The target is a DUF192 domain-containing protein from Halobacteria.

Target sequence: MLFVHDRPGTHAYVMRDMAFPLDIVFVASNGTVTRIHHAELPPAGTRDSDLTRYRGTGKYVLEVPYGYTNETGISVGDTVDIDGYDG

Starting nanobody, numbered sequentially along the chain: QVQLQESGGGLVQPGGSLRLSCTASESLDSLDVMGWYRQISGKERELVARIYRIARKTDYSDSVKGRFTITRDNTKNTVYLQMNSLKRGDTAVYYCNAGLFRGVEYYKIWGQGTQVTVSS

A model of the two together, with the target as the first chain:
């Protein structure tokens, strides 16, 4: 899933109601990867206030399957084709 | 099901060049990673080169850096391996490989292989 913010900035994401773990990828306006989190599922029954905050700075955020960045060669500092991602 | 078809293998003298082609049965835009592996007789299959779609970068084994170049042509659904300055040690069956995510699962697809023989 691709999230597009109105402006570049600092954003925080949580693993609310997820069925599987994710890679959370922050991307600057120019397509540069600024941060990657490898986010596990929270323990069952974790309250919203106790969820881990996965923070980064960017205009775009990718939520993709855990291990996606490793298999597809995405690293911090890379320039990625956001338009090439569609799902 | 995605299918991969290799071509361009053959017999070449040391110092020569070959270009391998790998044509996919679907658009390259549906594949996350494409690459070439090789199996030298008596050894395990090893990475030669990979090209990443989203990251727009390439990865090479140390043994081929500077001699081999991987490229893609989306209009032909084809990935190429340009092999220059070939050595006898490059003799192997070369396999095209693709990787893609379907949902949360990562799938690898292999071609049938093409023989490259470097001999005088």
């Amino acid at each position: 899933m691709l999230f597009v913010h109105d402006r570049p900035g600092t954003h925080a994401y949580v693993m609310r109601d997820m069925a599987f773990p994710l890679d959370i990828v922050f991307v600057a306006s120019n397509g540069t990867v600024t941060r990657i989190h490898h986010a596990e599922l929270p323990p069952a029954g974790t309250r919203d206030s106790d969820l881990t905050r996965y923070r980064g700075t960017g205009k775009y955020v990718l939520e993709v399957p855990y291990g996606y960045t490793n298999e597809t060669g995405i690293s911090v500092g890379d320039t990625v084709d956001i338009d090439g991602y569609d799902g | 099901q995605v299918q991969l078809q290799e071509s361009g293998g053959g017999l070449v003298q040391p110092g020569g060049s070959l270009r391998l082609s790998c044509t996919a049965s679907e658009s390259l835009d549906s594949l996350d990673v494409m690459g070439w592996y090789r199996q030298i007789s008596g050894k395990e299959r090893e990475l030669v080169a990979r090209i990443y779609r989203i990251a727009r970068k390439t990865d090479y084994s140390d043994s081929v850096k500077g001699r081999f170049t991987i490229t893609r042509d989306n209009t032909k659904n084809t990935v190429y391996l340009q092999m220059n300055s070939l050595k006898r040690g490059d003799t192997a069956v070369y396999y095209c490989n693709a990787g893609l995510f379907r949902g949360v699962e990562y799938y690898k697809i292999w071609g049938q292989g093409t023989q490259v023989t470097v001999s005088s």

All structures and binding outcomes here are computational predictions, and none came from an assay.

## Variant 1

As a result of Tyr52Trp + Ala55Ile + Phe101Ile, predicted affinity fell sharply from the starting design. In CDR2, Tyr52 had rested against target Thr72 and Gly73, and Ala55 against target Ile74. In CDR3, Phe101 had covered target Pro65, Tyr68, Glu71 and Thr72. The variant could not be placed reliably, so crowding in CDR2 and loss of the CDR3 ring were only possible causes.

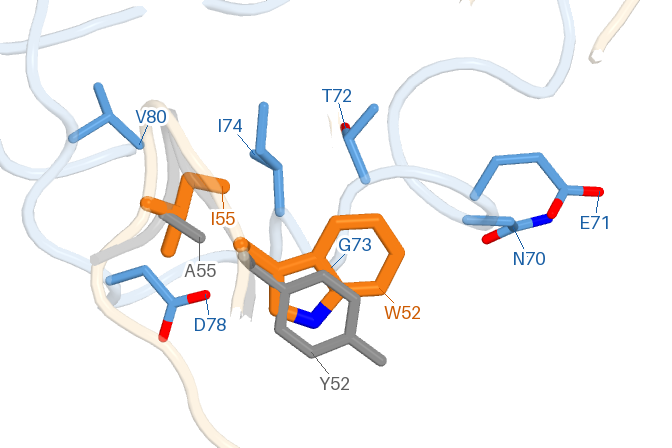
Ala55Ile and Tyr52Trp overlaid on the earlier pose near target Thr72, Gly73 and Ile74, with old side chains gray, new ones orange and target residues blue. Only one of the repeated predictions is pictured each time, with dashes for its possible hydrogen bonds; the discussion ignores those that don't recur across predictions.

## Variant 2

Tyr52Leu + Val104Glu + Tyr106His versus the current lead: the variant was predicted to bind far more weakly. In CDR3, Val104 had touched target Phe20 and Pro65, and Tyr106 had lain against target Glu71. No dependable pose emerged. A charge beside that nonpolar patch may have been costly, but so may either tyrosine replacement.

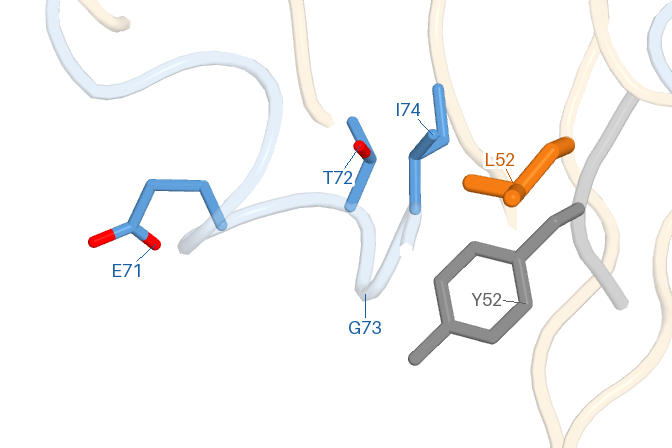
Tyr52Leu beside target Thr72 and Gly73.

## Variant 3

The Tyr106Lys variant was expected to bind much less avidly than the current lead. Lysine might seem a natural partner for Glu71 on the target's helix, yet the complex became uncertain. The flat ring probably supplied packing that a flexible, charged chain could not replace.

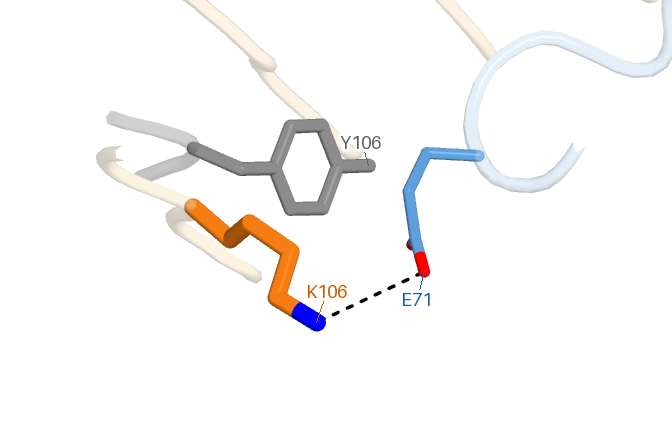
Tyr106Lys beside target Glu71.

## Variant 4

The takeaway for Tyr52Leu + Phe101Ser + Val104Trp was that modelled binding deteriorated. Two rings that had met the target around Thr72 were removed, and a bulky one was added where valine had faced target Phe20 and Pro65. Without a trustworthy pose, the contacts could not explain the loss.

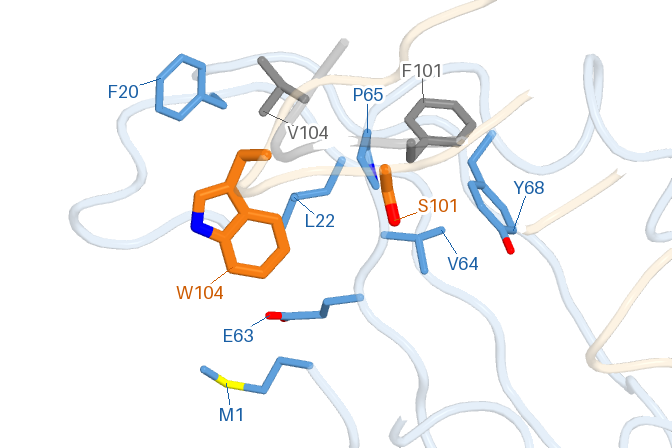
Val104Trp and Phe101Ser near target Phe20, Pro65 and Tyr68.

## Variant 5

Asp32Asn + Arg53Tyr + Tyr106Ser made for a much worse predicted binder. Asp32 in CDR1 had touched target Thr72, and Arg53 in CDR2 had hydrogen-bonded to the backbone of target Gly84. The new contacts were unresolved, though losing the ring at binder position 106 was a reasonable suspect after variant 3.

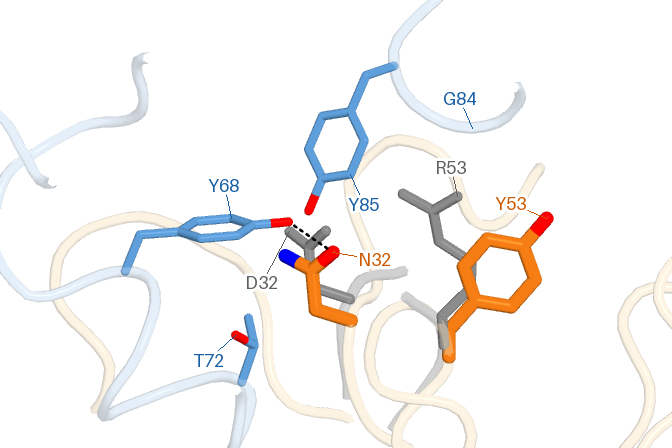
Asp32Asn and Arg53Tyr near target Tyr68, Thr72 and Gly84.

## Variant 6

In the calculations, Asp29Ser appeared neutral, and the starting design remained the lead. Neither residue at this CDR1 position held a steady contact with the target. Elsewhere, binder Arg53 gained a hydrogen bond to target Tyr68, and binder Arg56 gained packing and a backbone hydrogen bond with target Thr79. Meanwhile, Ala55 and Arg56 lost their packing against target Ile74 and Asp81, respectively.

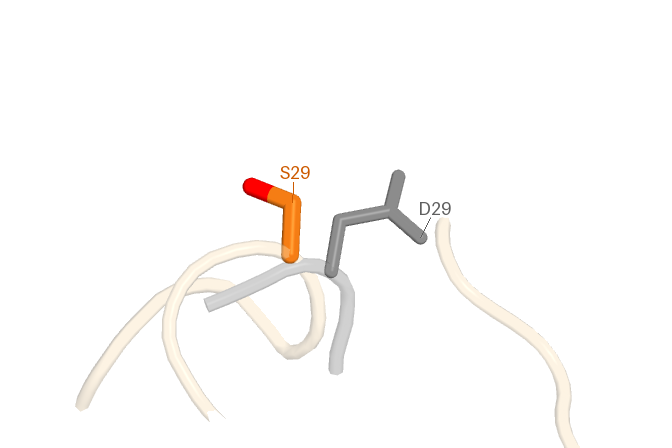
Asp29Ser, with no target residue near enough to draw.

## Variant 7

With Asp32Ile + Val33Ala + Arg56Lys, much of the computed affinity was lost. Binder Asp32 had touched target Thr72, Val33 had only grazed that helix, and Arg56 in CDR2 had formed a salt bridge with target Asp81. Lysine preserved the charge, but no reliable pose showed whether the bridge survived or which mutation mattered.

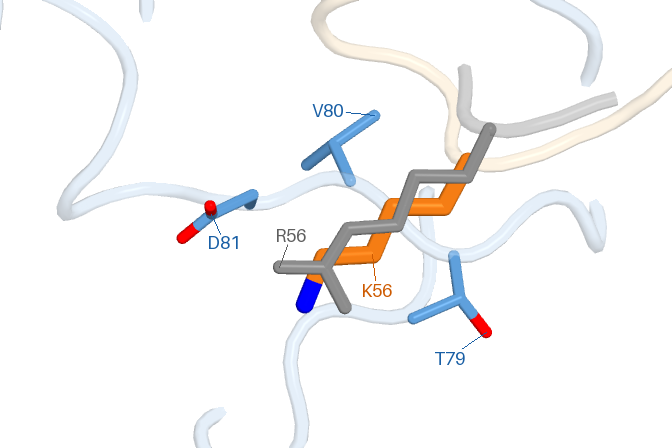
Arg56Lys beside target Thr79, Val80 and Asp81.

## Variant 8

Set against the current lead, Arg56Ile was predicted to bind tighter, and it was carried forward. The salt bridge disappeared, but isoleucine lay along target Thr79, Val80 and Asp81, with a backbone hydrogen bond to Thr79. Binder Asp32 and Arg53 gained contacts with target Tyr68, while Ala55 lost its packing against target Ile74.

The Thr79 backbone bond and the Arg53 contact had also appeared in neutral variant 6. That made nonpolar packing along this target loop the likelier source of the gain. Exposed salt bridges often contribute little, because both partners must shed water to form them.

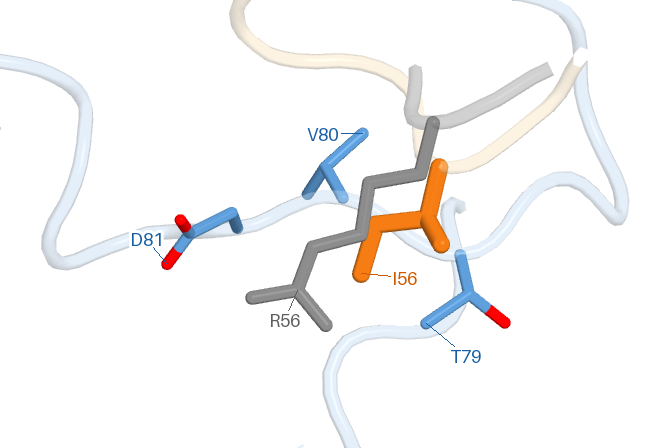
Arg56Ile beside target Thr79, Val80 and Asp81.

## Variant 9

Arg53Ser + Ile54Leu + Val104Thr was expected to bind about as well as the current lead, and was not kept. Ser53 lost arginine's hydrogen bonds to target Tyr68 and Gly84. Leu54 in CDR2 retained the backbone bond to target Asp81 and the packing against Ile74, Val80 and Tyr85, while trading Gly84 for Tyr68. Thr104 kept target Phe20 but lost Pro65, and binder Phe101 slipped off target Thr72. These effects were either small or cancelled out.

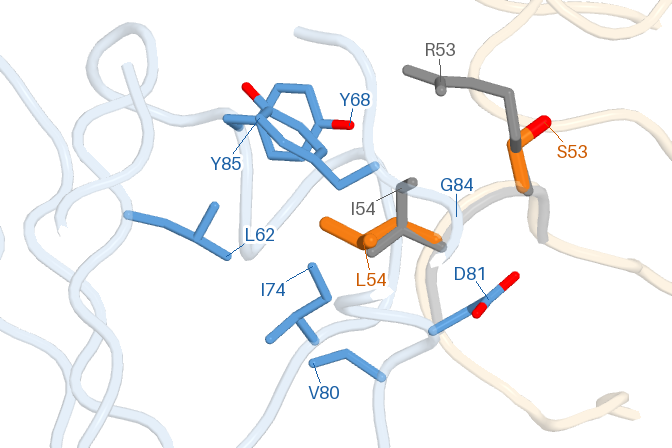
Ile54Leu and Arg53Ser near target Tyr68, Ile74, Val80 and Gly84.

## Variant 10

For Asp32Val, the upshot was that predicted binding deteriorated. In the current lead, Asp32 touched target Tyr68 and Thr72 and hydrogen-bonded to Tyr68. Valine kept the packing but had no polar group for that bond. Binder Arg53 also lost its bond to Tyr68, and Phe101 its contact with Thr72. The target's tyrosine seemed to favor polar partners here.

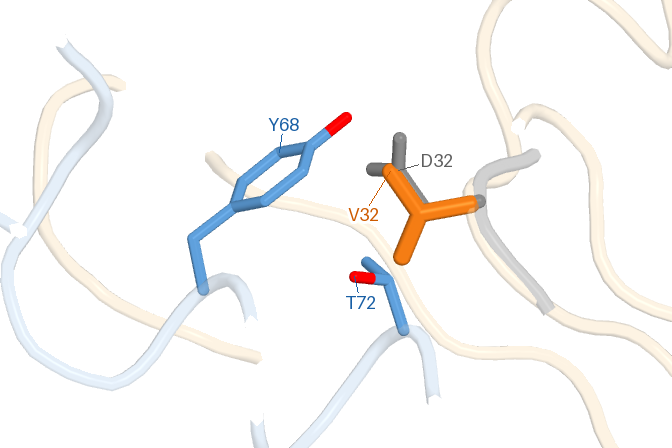
Asp32Val beside target Tyr68 and Thr72.

## Variant 11

Arg50His + Lys57Arg + Tyr106Ser made for a far worse binder in the model. In CDR2, Arg50 had no stable contact, whereas Lys57 had hydrogen-bonded to the backbone of target Gly73 and formed a salt bridge with target Asp78. The variant's placement was uncertain. Arginine may have fitted that site poorly, but the missing ring at binder position 106 could have been enough.

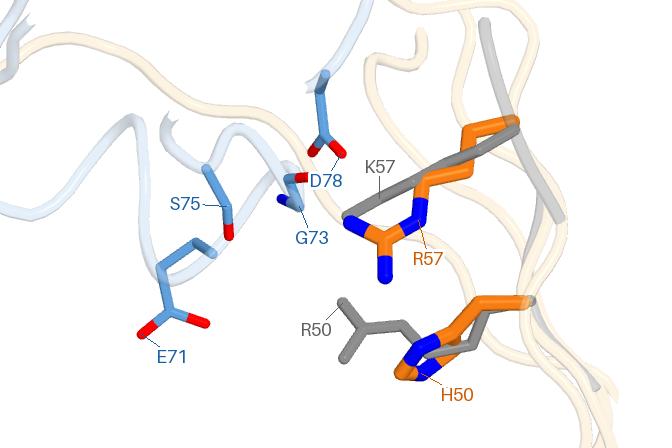
Lys57Arg and Arg50His overlaid on the earlier pose near target Glu71, Gly73 and Asp78.

## Variant 12

In the predictions, Ile56Thr appeared to compromise binding. Threonine kept the backbone bond to target Thr79 and added a side-chain hydrogen bond to that residue's backbone, but stopped packing against target Asp81. Binder Ile54 gained contact with target Tyr68, and Phe101 lost target Thr72. Since isoleucine and threonine are both beta-branched, the larger nonpolar surface was probably worth more than the extra hydrogen bond.

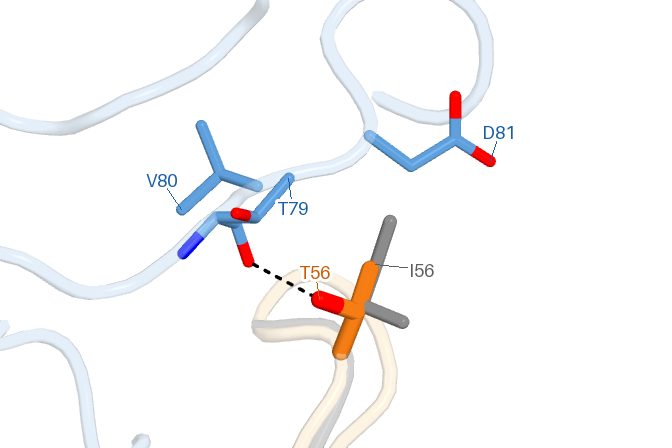
Ile56Thr beside target Thr79, Val80 and Asp81.

## Variant 13

As a result of Ile54Leu + Val104Thr + Tyr106Phe, predicted affinity rose, and all three joined Arg56Ile in the lead. Leu54 sat against target Ile74, Val80 and Tyr85, Thr104 against target Phe20, and Phe106 against target Glu71. The contacts did not explain the gain: positions 53 and 54 lost target Gly84, position 104 lost Pro65, and Phe101 lost Thr72.

Variant 9 had shared two of these mutations, so the difference lay in keeping Arg53, introducing Phe106, or both. Either way, the hydroxyl of Tyr106 looked dispensable.

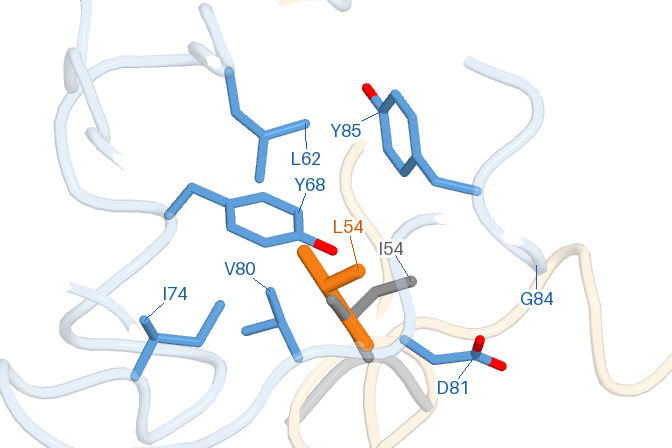
Ile54Leu among target Ile74, Val80, Asp81 and Tyr85.

## Variant 14

Asp29Ser + Arg53Lys + Ala55Val versus the current lead: the variant bound tighter in the model and became the new lead. Ala55 had only brushed the target, whereas valine settled against target Ile74, Asp78 and Val80. Lys53 gave up arginine's hydrogen bond and merely grazed target Tyr68, and Ser29 made no lasting contact. Better filling at position 55 was the most plausible explanation, although no variant isolated it.

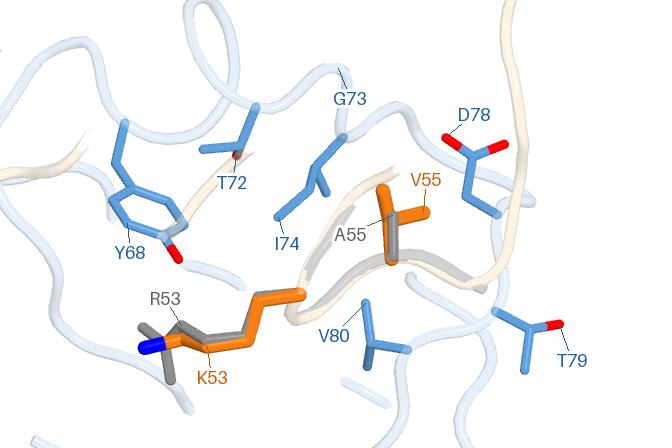
Ala55Val and Arg53Lys near target Tyr68, Ile74, Asp78 and Val80.

## Variant 15

Asp32Asn + Lys57Gly + Phe106Pro was predicted to bind far less avidly than the current lead. It altered the hydrogen-bonding partner of target Tyr68, deleted the side chain that bridged to target Asp78, and removed the aromatic ring beside target Glu71. Glycine and proline could also have disturbed the binder's loops, but no convincing pose was available to check.

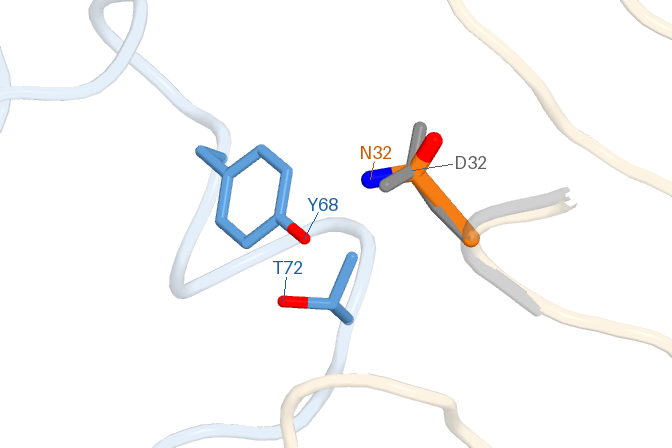
Asp32Asn overlaid on the earlier pose beside target Tyr68 and Thr72.

## Variant 16

The takeaway for Leu54Gly + Phe101Trp + Thr104Leu was that computed binding deteriorated badly. Glycine left no side chain to meet target Ile74 and Val80, while the larger CDR3 residues may have crowded the target around Phe20, Pro65 and Tyr68. With the complex poorly defined, these possibilities could not be separated.

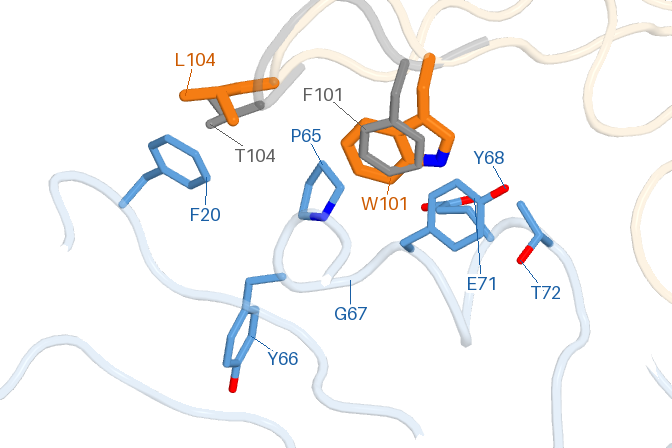
Phe101Trp and Thr104Leu near target Phe20, Pro65, Tyr68 and Glu71.

## Variant 17

Phe101Gly made for a much worse predicted binder. The ring had spanned target Pro65, Tyr68 and Glu71, and without it no binding arrangement could be trusted. This single mutation pointed to Phe101 as an anchor, though glycine may also have loosened CDR3.

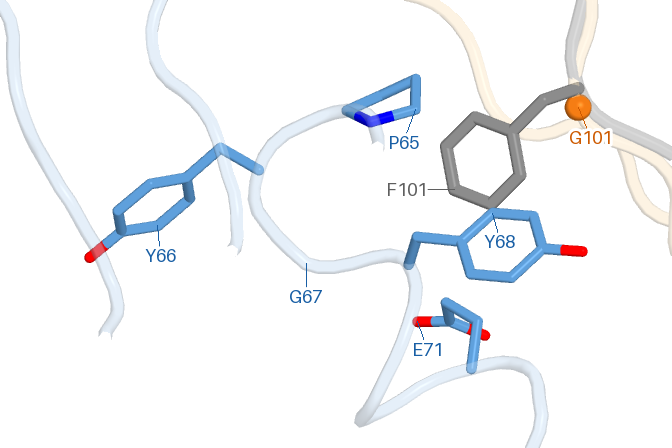
Phe101Gly beside target Pro65, Tyr68 and Glu71.

## Variant 18

In the calculations, Asp32Phe + Tyr52Thr + Leu54His appeared to compromise binding severely. It removed a polar partner of target Tyr68, shrank the side chain over target Thr72 and Gly73, and put a polar ring where leucine had met target Ile74 and Val80. Any of these could have hurt, and the new contacts remained undetermined.

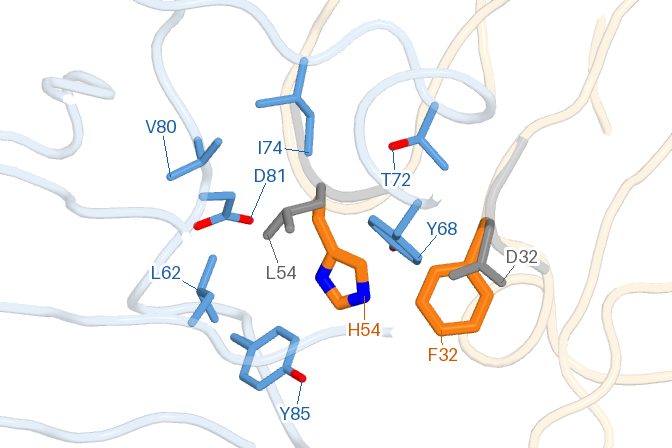
Leu54His and Asp32Phe overlaid on the earlier pose near target Tyr68, Thr72, Ile74 and Val80.

## The resulting design

The best design was variant 14, carrying Asp29Ser + Arg53Lys + Ile54Leu + Ala55Val + Arg56Ile + Val104Thr + Tyr106Phe. It was predicted to bind far better than the starting nanobody, with moderate confidence in the modelled interface.

Final sequence: QVQLQESGGGLVQPGGSLRLSCTASESLSSLDVMGWYRQISGKERELVARIYKLVIKTDYSDSVKGRFTITRDNTKNTVYLQMNSLKRGDTAVYYCNAGLFRGTEFYKIWGQGTQVTVSS

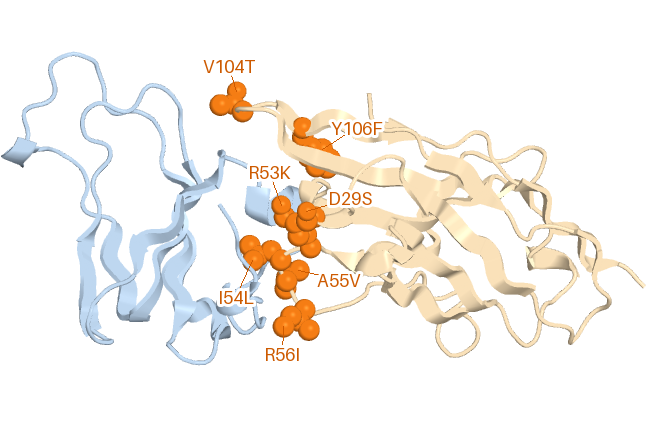
The whole final complex, with the target pale blue, the binder pale orange and side chains that differ from the start as orange spheres.

## What this target wants

The predictions favored a row of aliphatic CDR2 side chains, Leu54, Val55 and Ile56, against the target loop containing Ile74 and Val80, with backbone hydrogen bonds to target Thr79 and Asp81. The evidence was cleanest at position 56, where isoleucine beat both arginine and threonine. On either side, every lead kept Tyr52 over target Thr72 and Gly73, and Lys57 paired with target Asp78, although neither was tested alone.

Along the target's helix, the predictions favored phenylalanine at binder position 101, phenylalanine or tyrosine at 106, and a hydrogen-bonding aspartate at 32. Positions 29, 53 and 104 looked more forgiving, accepting serine, lysine and threonine, respectively.

They argued against stripping the ring from position 101 or 106, making position 32 nonpolar, or giving up good packing for a possible salt bridge or an extra hydrogen bond.